Reading a binder for a C-type lectin domain-containing protein, variant by variant

The only aromatic side chain at this target's binding site is a phenylalanine on a loop, close to a helix that mixes greasy and polar residues. Across from it runs the site's other main surface, an almost wholly nonpolar helix near the start of the chain. The target is a C-type lectin domain-containing protein from Percomorphaceae, a large group of fishes, and the sequence used may be only one domain of it. The binder is a minibinder of 75 residues.

Target sequence: MRRLTVMALVCAIMILARADAETQPVKTPTSCPSDWTGINGRCFQYVQAALTWAEAEKKCLSMGANLASVHSANEYLEIQMIISRVTKGFGRTWLGGTDCQKEGVWLWSDGTPFDYHHCGKFDNRWWREHCLQMNFGENKCWNDVRCSRKLPAVCAKNP
Starting design, the first current lead: DLLEAAKNYMVRNWRRVGVSEEVISRFQNLSDEELAQFSLKIIKKSKQIASLPTKDERFKFAGVQLEMFLPEKDQ

Computed backbone of the complex, before any changes:
């Protein structure tokens, strides 16, 4: 038992501790207002109120922001850490993605390119699931859902 | 003790990347079986981990996986 545990943990460490990939540009710390978290040059805030997607977008707009776009696995992870810090869990949460204009054509409400795809499958062939949530299912992947669902949200804005 | 050294290595890296002391304490109190189950979860996600180019990102990911692995207390 103990030897198998040691072997498994050491294997996990080797996966985690492997050499860094090709050098990334040095990231400058993001300056954000109080209660906003800096990630990759943008500021993020969790909004706990359960709102429809459109209501959540309007709420973010009132704060000078949009529902958050996600452009890398690192950003998705950092947003999950914000949610965990605030709620002590990983609940379903609105992002700024929608394909309401044309099914299967995903756009961010903040106008940035939809250039990243996190894990999960979208199934909206005959359902009205045109809005993007994060933290869906056991693996906490992103997923399309009815835009009328009421969820908390993450807002993002430029510093 | 090798097991304790391996656990301490995880803890040092998680502290460096900002995992809470509450979560770290719960990790340190895992049974050998639970620790093996968590370790296997990390191994199973090796492809996802490989997509994270820095050690800090990989340890942040493992911290999130630990929080998901730990039982959530009703509130």
């Amino acid at each position: 038992m103990r030897r198998l545990t040691v072997m498994a943990l050491v294997c996990a460490i080797m996966i985690l501790a492997r050499a860094d990939a090709e050098t990334q540009p040095v990231k400058t710390p993001t300056s954000c207002p109080s209660d906003w978290t800096g990630i990759n040059g943008r500021c993020f805030q969790y909004v706990q109120a359960a709102l429809t997607w459109a209501e959540a977008e309007k709420k973010c707009l009132s704060m000078g922001a949009n529902l958050a776009s996600v452009h890398s696995a690192n950003e998705y992870l950092e947003i999950q850490m914000i949610i965990s810090r605030v709620t002590k869990g990983f609940g379903r949460t609105w992002l700024g993605g929608t394909d309401c204009q044309k099914e299967g054509v995903w756009l961010w409400s903040d106008g940035t390119p939809f250039d990243y795809h996190h894990c999960g499958k979208f199934d909206n062939r005959w359902w009205r699931e045109h809005c993007l949530q994060m933290n869906f299912g056991e693996n906490k992947c992103w997923n399309d859902v009815r835009c009328s669902r009421k969820l908390p949200a993450v807002c993002a804005k430029n510093p | 003790d090798l097991l304790e050294a391996a656990k301490n290595y995880m803890v040092r890296n998680w502290r460096r990347v900002g995992v809470s002391e509450e979560v770290i304490s719960r990790f340190q109190n895992l049974s050998d079986e639970e620790l093996a189950q968590f370790s296997l979860k990390i191994i199973k996600k090796s492809k996802q981990i490989a997509s994270l180019p820095t050690k800090d990102e990989r340890f942040k990911f493992a911290g999130v996986q630990l929080e998901m692995f730990l039982p959530e207390k009703d509130q």

The phenylalanine is target F90, and the nonpolar helix holds target V6, L9, A12, I13, I15 and L16. Binder helices 1 and 3 lie against that helix. Binder helix 4 runs from target L16, R18 and D20 across to target L77, E78, M81 and F90. Nothing here is measured in a lab: the structures are computed, and each effect is called from how a structure prediction model scores the interface.

The first variant carries D1N and K55R. Binder D1, at the chain's start, forms a salt bridge with target R2. Binder K55, at the start of helix 4, gives a backbone H-bond to target D20. How does D1N with K55R look for binding?

Prediction: Unremarkable, with binding about unchanged, so the current lead stays. N1 has no steady target contact, while R55 keeps the backbone bond and adds a side-chain H-bond to the backbone of target A17. Asparagine has no charge to pair with R2, and the new contact at A17 may offset that loss.

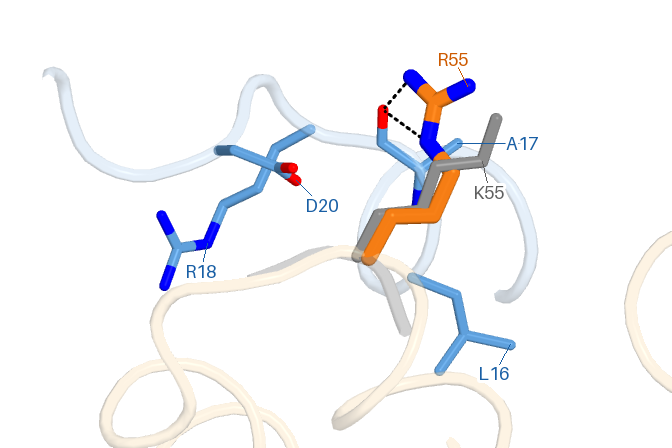
Close-up of K55R, with the old side chain in gray, the new one in orange, and target residues L16, A17, R18 and D20 in blue. Dashes in these pictures mark polar contacts in a single prediction; some don't hold up in repeat predictions, and the text doesn't count them.

The next variant combines K7E in helix 1 with E72D near the end of helix 4. Binder K7 only grazes target L9, and binder E72 has no steady contact. Does K7E with E72D hurt the binder's binding?

Prediction: No, binding is essentially unchanged, and the lead stands. E7 still only grazes L9, and D72 touches nothing steadily. Charge probably matters little where a side chain has so little to meet.

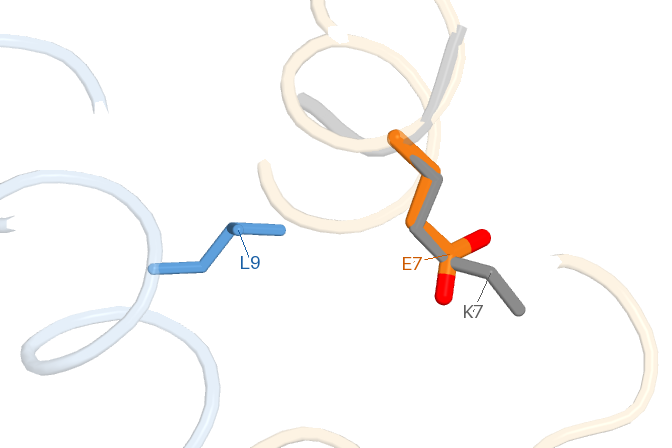
Close-up of K7E beside target residue L9.

K55R returns, now with E67Q. Binder K55 offers its backbone H-bond to target D20, while binder E67, further along helix 4, H-bonds to target S84 and rests against target F90. Estimate whether K55R with E67Q improves, impairs, or maintains binding.

Prediction: Likely maintains, with no new lead. R55 again reaches the backbone of target A17, and Q67 keeps both of E67's contacts, though binder E57 loses its H-bond to target N74. Glutamine is polar and similar in size to glutamate, which may be why it can stand in here.

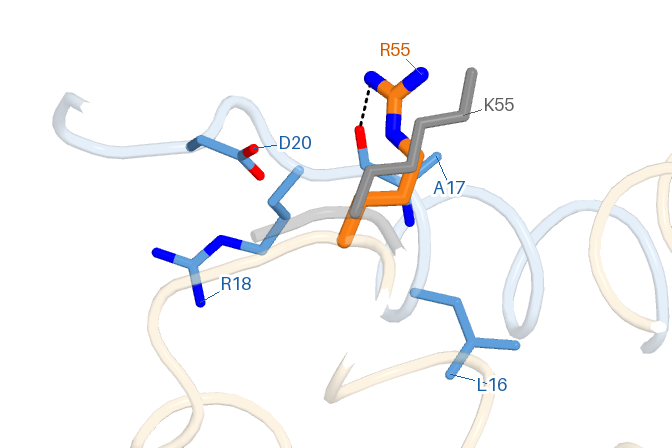
Close-up of K55R with target residues L16, A17, R18 and D20.

Now D1P joins R58Y. Binder D1 has its salt bridge with target R2. Binder R58, in helix 4, does more: it H-bonds to the backbone of target L16 and R18, lies against both residues, and pairs its charge with target D20. How does D1P with R58Y look for binding?

Prediction: Poor; binding deteriorates, and the lead is kept. The model does not place this variant reliably, so there are no new contacts to read. Both changes remove a charge that had an opposite partner, a likely cost, but the pair cannot say which matters more.

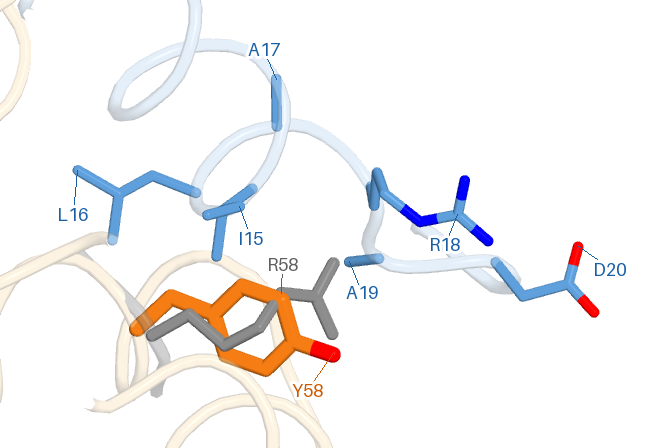
Close-up of R58Y with target residues I15, L16, A17, R18, A19 and D20.

Position 58 changes again, to aspartate, alongside K55W. In the current lead, binder R58 holds target L16, R18 and D20, and the backbone of binder K55 bonds to D20 as well. Does K55W with R58D hurt the binder's binding?

Prediction: Yes, it hurts binding, and the lead does not move. Again the variant has no dependable placement. An aspartate at 58 would put a negative charge where target D20 already has one, a plausible reason for the drop, though K55W may share the blame.

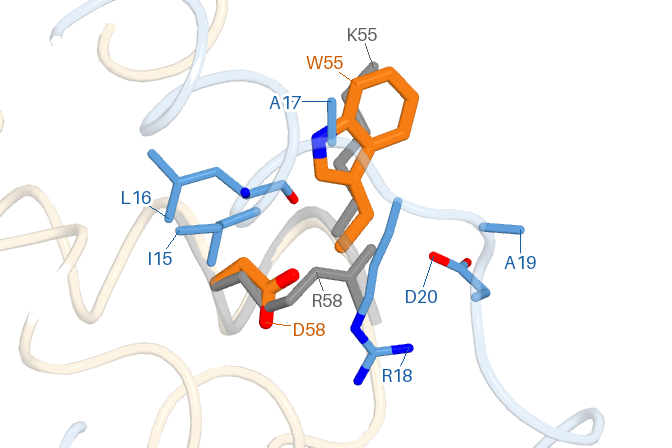
Close-up of R58D and K55W, laid onto the earlier design's pose, with target residues I15, L16, A17, R18, A19 and D20.

The next variant has E57D and E67H, both in helix 4. Binder E57 H-bonds to target N74 and rests on it; binder E67 bonds to target S84 and lies on target F90. Estimate whether E57D with E67H improves, impairs, or maintains binding.

Prediction: Likely maintains, so nothing is carried forward. D57 keeps its bond to N74. H67 swaps S84 for the backbone of target K88 and stays on F90, while binder M68 shifts from F90 to target N139, and binder P53 loses a backbone bond to target A21. The new polar contact may roughly balance those losses.

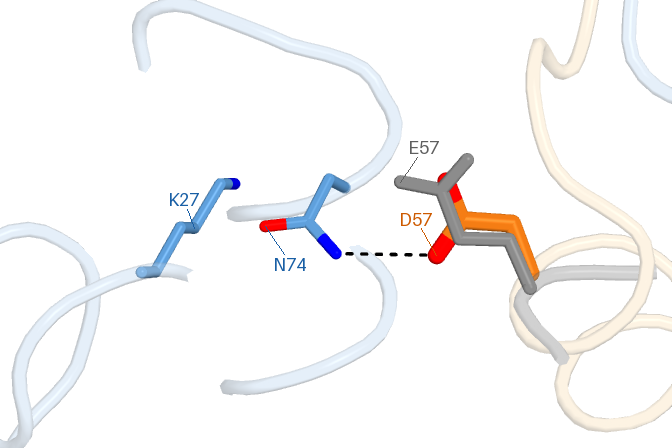
Close-up of E57D with target residues K27 and N74.

K7E comes back, this time with Q75E at the very end of the chain. Binder K7 skims target L9, and binder Q75 has no steady target contact. How does K7E with Q75E look for binding?

Prediction: Unremarkable, with binding about unchanged and the same lead. Neither new glutamate gains a firm contact, which fits the small effect.

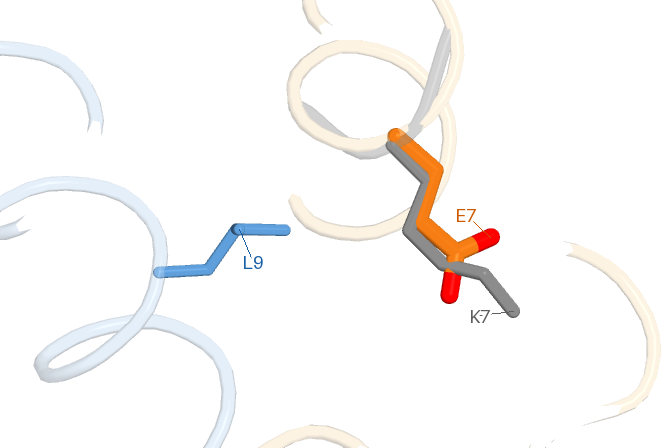
Close-up of K7E beside target residue L9.

A50K, near the end of helix 3, is paired with E67K. Binder A50 makes only slight contact with target R18, and binder E67 has its H-bond to target S84 and its place against target F90. Does A50K with E67K hurt the binder's binding?

Prediction: No, binding is essentially unchanged; the lead stays. K50 now lies against R18, and K67 keeps both of the old contacts at 67. Two positive charges side by side at 50 and R18 are not an obvious gain, which may be why the extra contact brings no benefit.

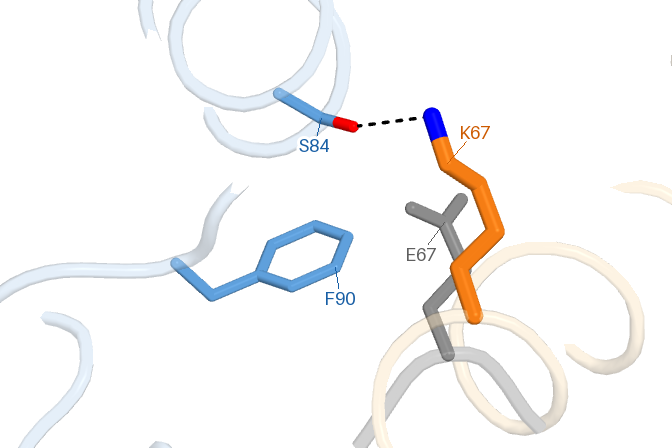
Close-up of E67K with target residues S84 and F90.

This variant has L3Q in helix 1 and D32H at the start of helix 3. Binder L3 sits against target R2 and V6, while the backbone of binder D32 bonds to target T5. Estimate whether L3Q with D32H improves, impairs, or maintains binding.

Prediction: Likely maintains, and the lead remains. Q3 keeps V6 but leaves R2, which H32 now meets with an H-bond while its backbone still holds T5. Binder M10 loses target L9. The polar contact gained at R2 may make up for the nonpolar contact lost.

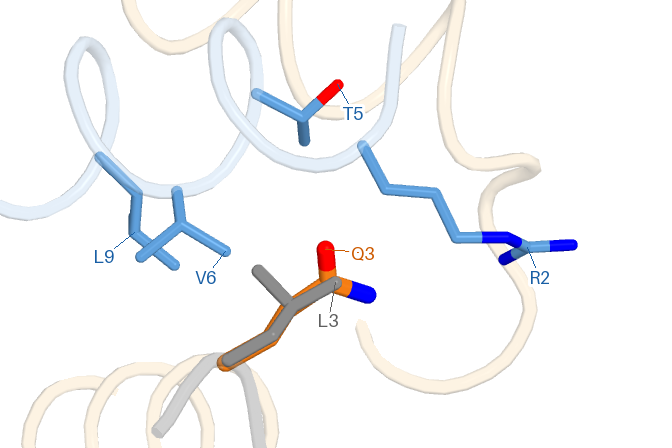
Close-up of L3Q with target residues R2, T5, V6 and L9.

Position 32 is changed again, as D32E, with K45V. The backbone of binder D32 bonds to target T5, and binder K45, in helix 3, H-bonds to target N139. How does D32E with K45V look for binding?

Prediction: Unremarkable, with binding about unchanged; no change is adopted. E32 forms a salt bridge with target R2 and keeps the bond to T5, but V45 hardly meets N139. Valine's side chain cannot H-bond, so a polar contact gained at one end may be paid for at the other.

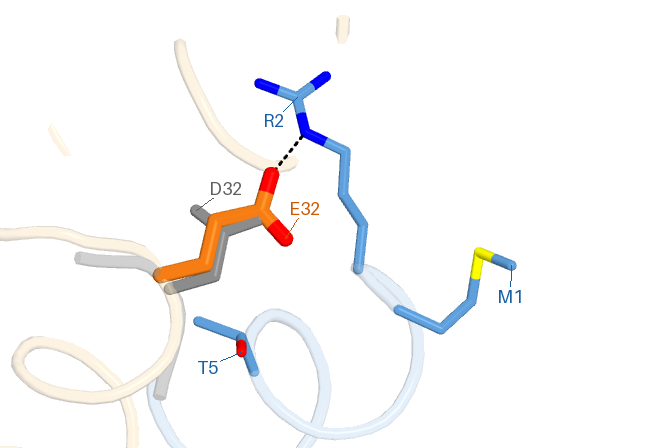
Close-up of D32E with target residues M1, R2 and T5.

L2Q, early in helix 1, comes with L52V in the loop before helix 4. Binder L2 rests on target V6, and binder L52 only brushes target A73. Does L2Q with L52V hurt the binder's binding?

Prediction: No, binding is essentially unchanged, and the lead holds. Q2 has only a faint contact with V6, and V52 has none that lasts. These places probably contribute little, since weakening both costs nothing visible.

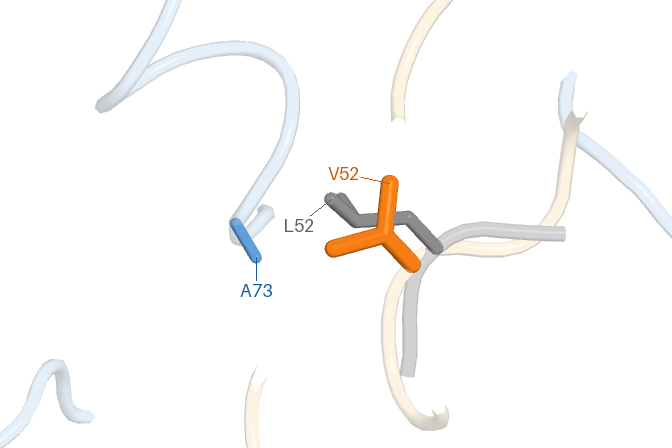
Close-up of L52V beside target residue A73.

Next come L3I and K60P. Binder L3 touches target R2 and V6. Binder K60, inside helix 4, lies along target L77 and M81 and makes a salt bridge with target E78. Estimate whether L3I with K60P improves, impairs, or maintains binding.

Prediction: Likely impairs, by a large margin, so the lead is unchanged. The model gives no trustworthy placement. Proline tends to break a helix and carries no charge for E78, so K60P is the likelier cause, though the pair does not prove it.

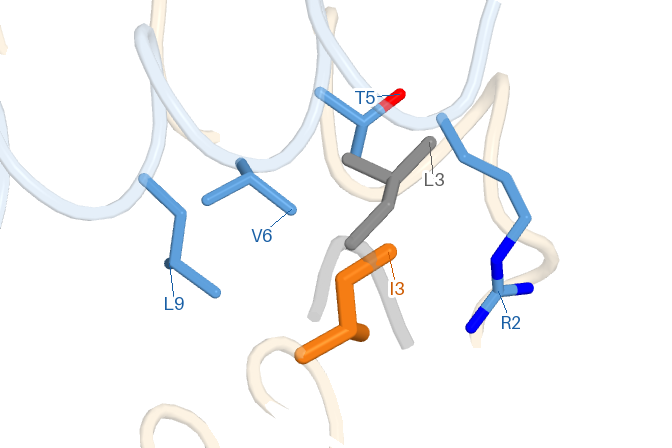
Close-up of L3I with target residues R2, T5, V6 and L9.

A36L, in helix 3, now meets P53K, in the loop leading to helix 4. Binder A36 touches target T5, and binder P53 shares a backbone H-bond with target A21. How does A36L with P53K look for binding?

Prediction: Promising: binding improves by a large margin, and both changes enter the current lead. L36 covers target L4 as well as T5. K53 keeps the backbone bond and adds a salt bridge with target E22. Elsewhere, binder E22 pairs with target K88, and binder K60 gains an H-bond to target N74 as binder E57 loses its own. More nonpolar cover and a new charge pair are both plausible reasons, and they cannot be separated.

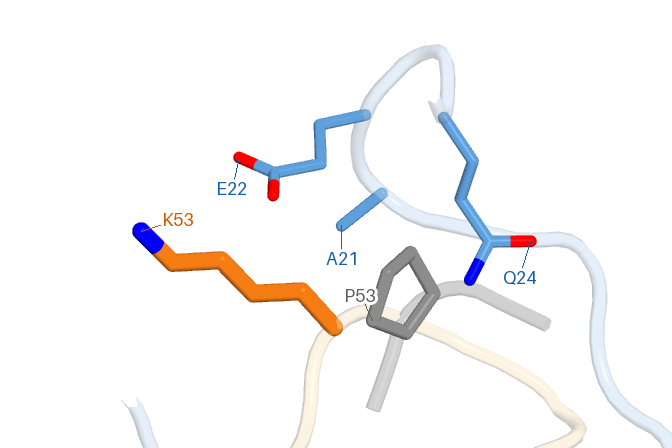
Close-up of P53K with target residues A21, E22 and Q24.

From this new lead, A50K is tried again, with V64Y in helix 4. Binder A50 just reaches target R18, and binder V64 sits on target Q80 and F90. Does A50K with V64Y hurt the binder's binding?

Prediction: Yes, it hurts binding badly, and the lead stays. Yet Y64 touches more, adding target L77, M81 and an H-bond to Q80, and K50 lies on R18. Meanwhile, binder K53 loses target E22, and binder E22 loses target K88. The local contacts don't explain the fall; tyrosine's bulk may disturb the fit.

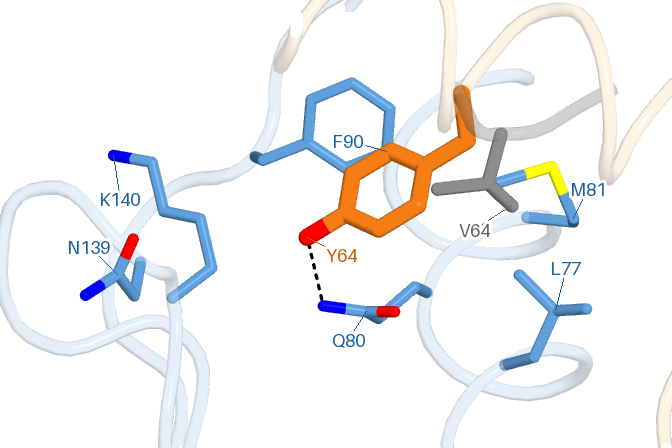
Close-up of V64Y with target residues L77, Q80, M81, F90, N139 and K140.

Now L36Y is joined by V64A. Binder L36 covers target L4 and T5, and binder V64 covers target Q80 and F90. Estimate whether L36Y with V64A improves, impairs, or maintains binding.

Prediction: Likely impairs, again by a large margin, leaving the lead as it was. Y36 spreads over target M1, L4, T5 and A8, while the smaller A64 keeps only F90. The salt bridges of binder K53 and binder E22 vanish here too. Lost nonpolar cover at 64 may contribute, but the two changes are not separated.

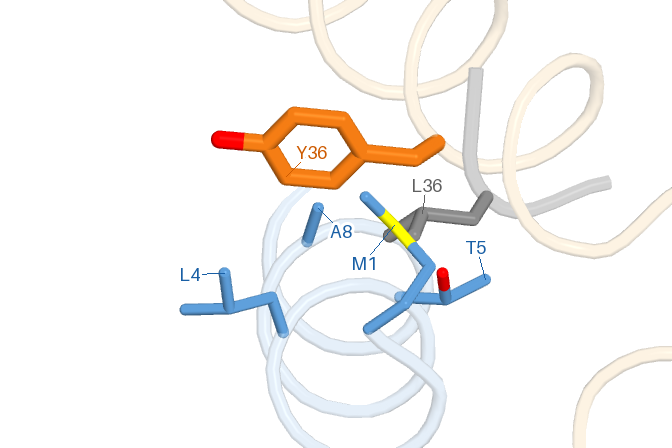
Close-up of L36Y with target residues M1, L4, T5 and A8.

Position 64 changes once more, with V64I beside P71E, late in helix 4. Binder V64 touches target Q80 and F90; binder P71 has no steady contact. How does V64I with P71E look for binding?

Prediction: Promising: binding improves, and both changes join the current lead. I64 reaches target L77 and M81 while keeping Q80 and F90, and E71 just grazes target K88 and G89. Isoleucine's slightly larger nonpolar side chain is a likely reason, though P71E may help too.

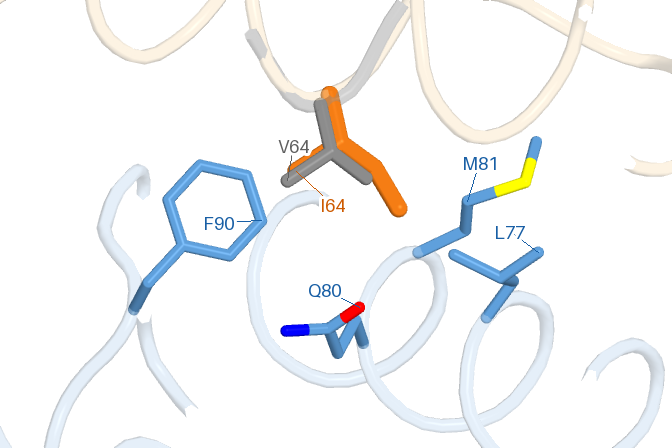
Close-up of V64I with target residues L77, Q80, M81 and F90.

This variant pairs G18F, in the loop after helix 1, with L35E, in helix 3. Binder G18 has faint contact with target M81 and R85, while binder L35 sits on target T5 and L9. Does G18F with L35E hurt the binder's binding?

Prediction: Yes, it hurts binding, and the lead is retained. E35 keeps T5 but loses L9, and F18 gains nothing firm. A charged side chain suits nonpolar L9 poorly, which probably counts against L35E, although G18F is not cleared.

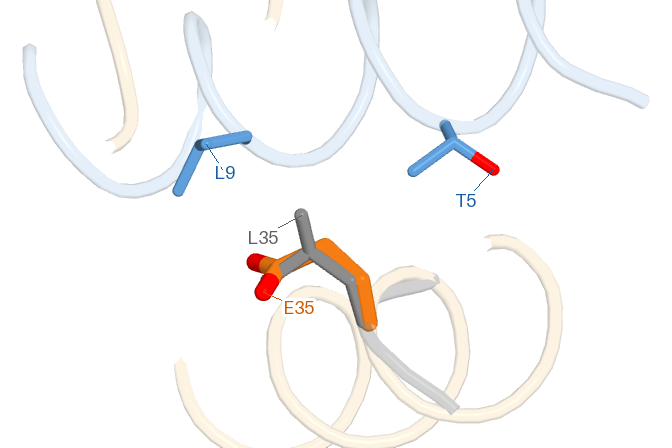
Close-up of L35E with target residues T5 and L9.

G18D follows, with I43V in the middle of helix 3. Binder G18 scarcely reaches target M81 and R85, and binder I43 lies among target A8, C11, A12 and I15. Estimate whether G18D with I43V improves, impairs, or maintains binding.

Prediction: Likely maintains, with the lead unaltered. V43 gives up A8 but keeps the other three, and D18 still makes only faint contact. Valine is a little smaller but just as nonpolar, which may be why the swap is tolerated.

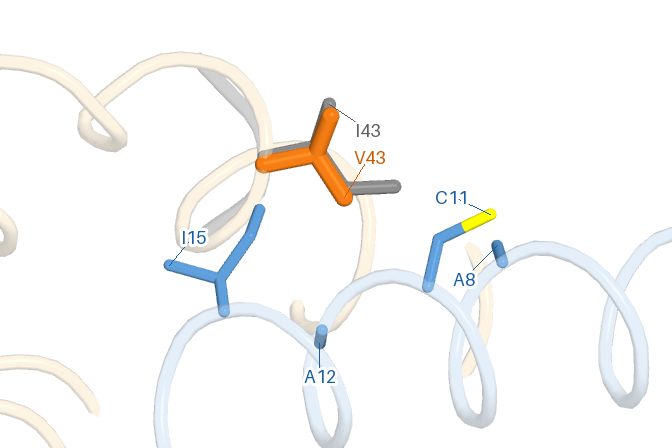
Close-up of I43V with target residues A8, C11, A12 and I15.

The last variant has Y9H in helix 1 and A62L in helix 4. Binder Y9 lies on target I13 and A17, and binder A62 touches target L16. How does Y9H with A62L look for binding?

Prediction: Poor; binding deteriorates by a large margin, and neither change is kept. H9 holds I13 but loses A17. L62 stays on L16, yet binder I42 and I49 lose that same residue, and binder M10 loses target L9. Histidine is smaller and more polar than tyrosine, and leucine may crowd its neighbors; either could matter.

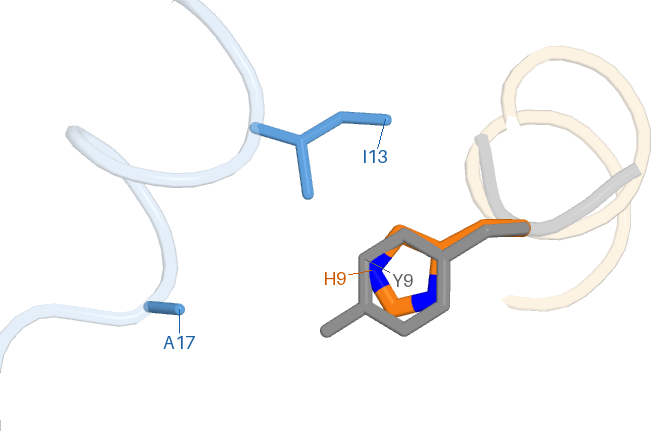
Close-up of Y9H with target residues I13 and A17.

The best design is therefore the lead carrying A36L, P53K, V64I and P71E. It is predicted to be far better than the start, with a confidently modelled interface.

Final design: DLLEAAKNYMVRNWRRVGVSEEVISRFQNLSDEELLQFSLKIIKKSKQIASLKTKDERFKFAGIQLEMFLEEKDQ

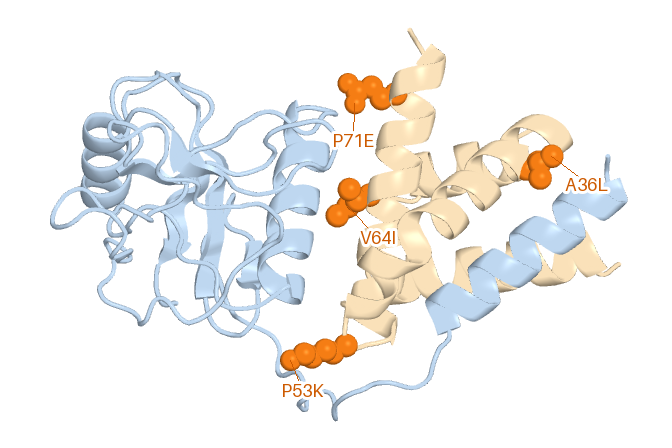
The whole final complex, with the target in pale blue, the binder in pale orange, and the side chains that differ from the start as orange spheres.

What does this target want from a binder? The predictions favor nonpolar side chains along its first helix. Binder Y9, M10, L35, I42, I43, S46 and I49 line target L9 through A17, where I43V is tolerated but the pairs containing L35E or Y9H lose ground. The edge is more forgiving, since L2Q and L3Q each pass in a pair. At binder 36, leucine fits the gain seen with P53K, and tyrosine appears only in a losing pair.

Around target R18 to E22, charge pairing seems to matter. Arginine at binder 58 looks worth keeping, because both pairs that replace it are predicted to be worse. Lysine at 53 faces target E22 in the best design, though its gain arrived together with A36L.

Near target L77, M81 and F90, binder 64 seems to want a mid-sized nonpolar side chain: isoleucine is in the winning pair, while alanine and tyrosine are in losing ones. Binder K60 suits target E78, and proline there is best avoided. Binder 7, 67, 72 and 75 accept the swaps tried, so the predictions give little reason to expect much from them.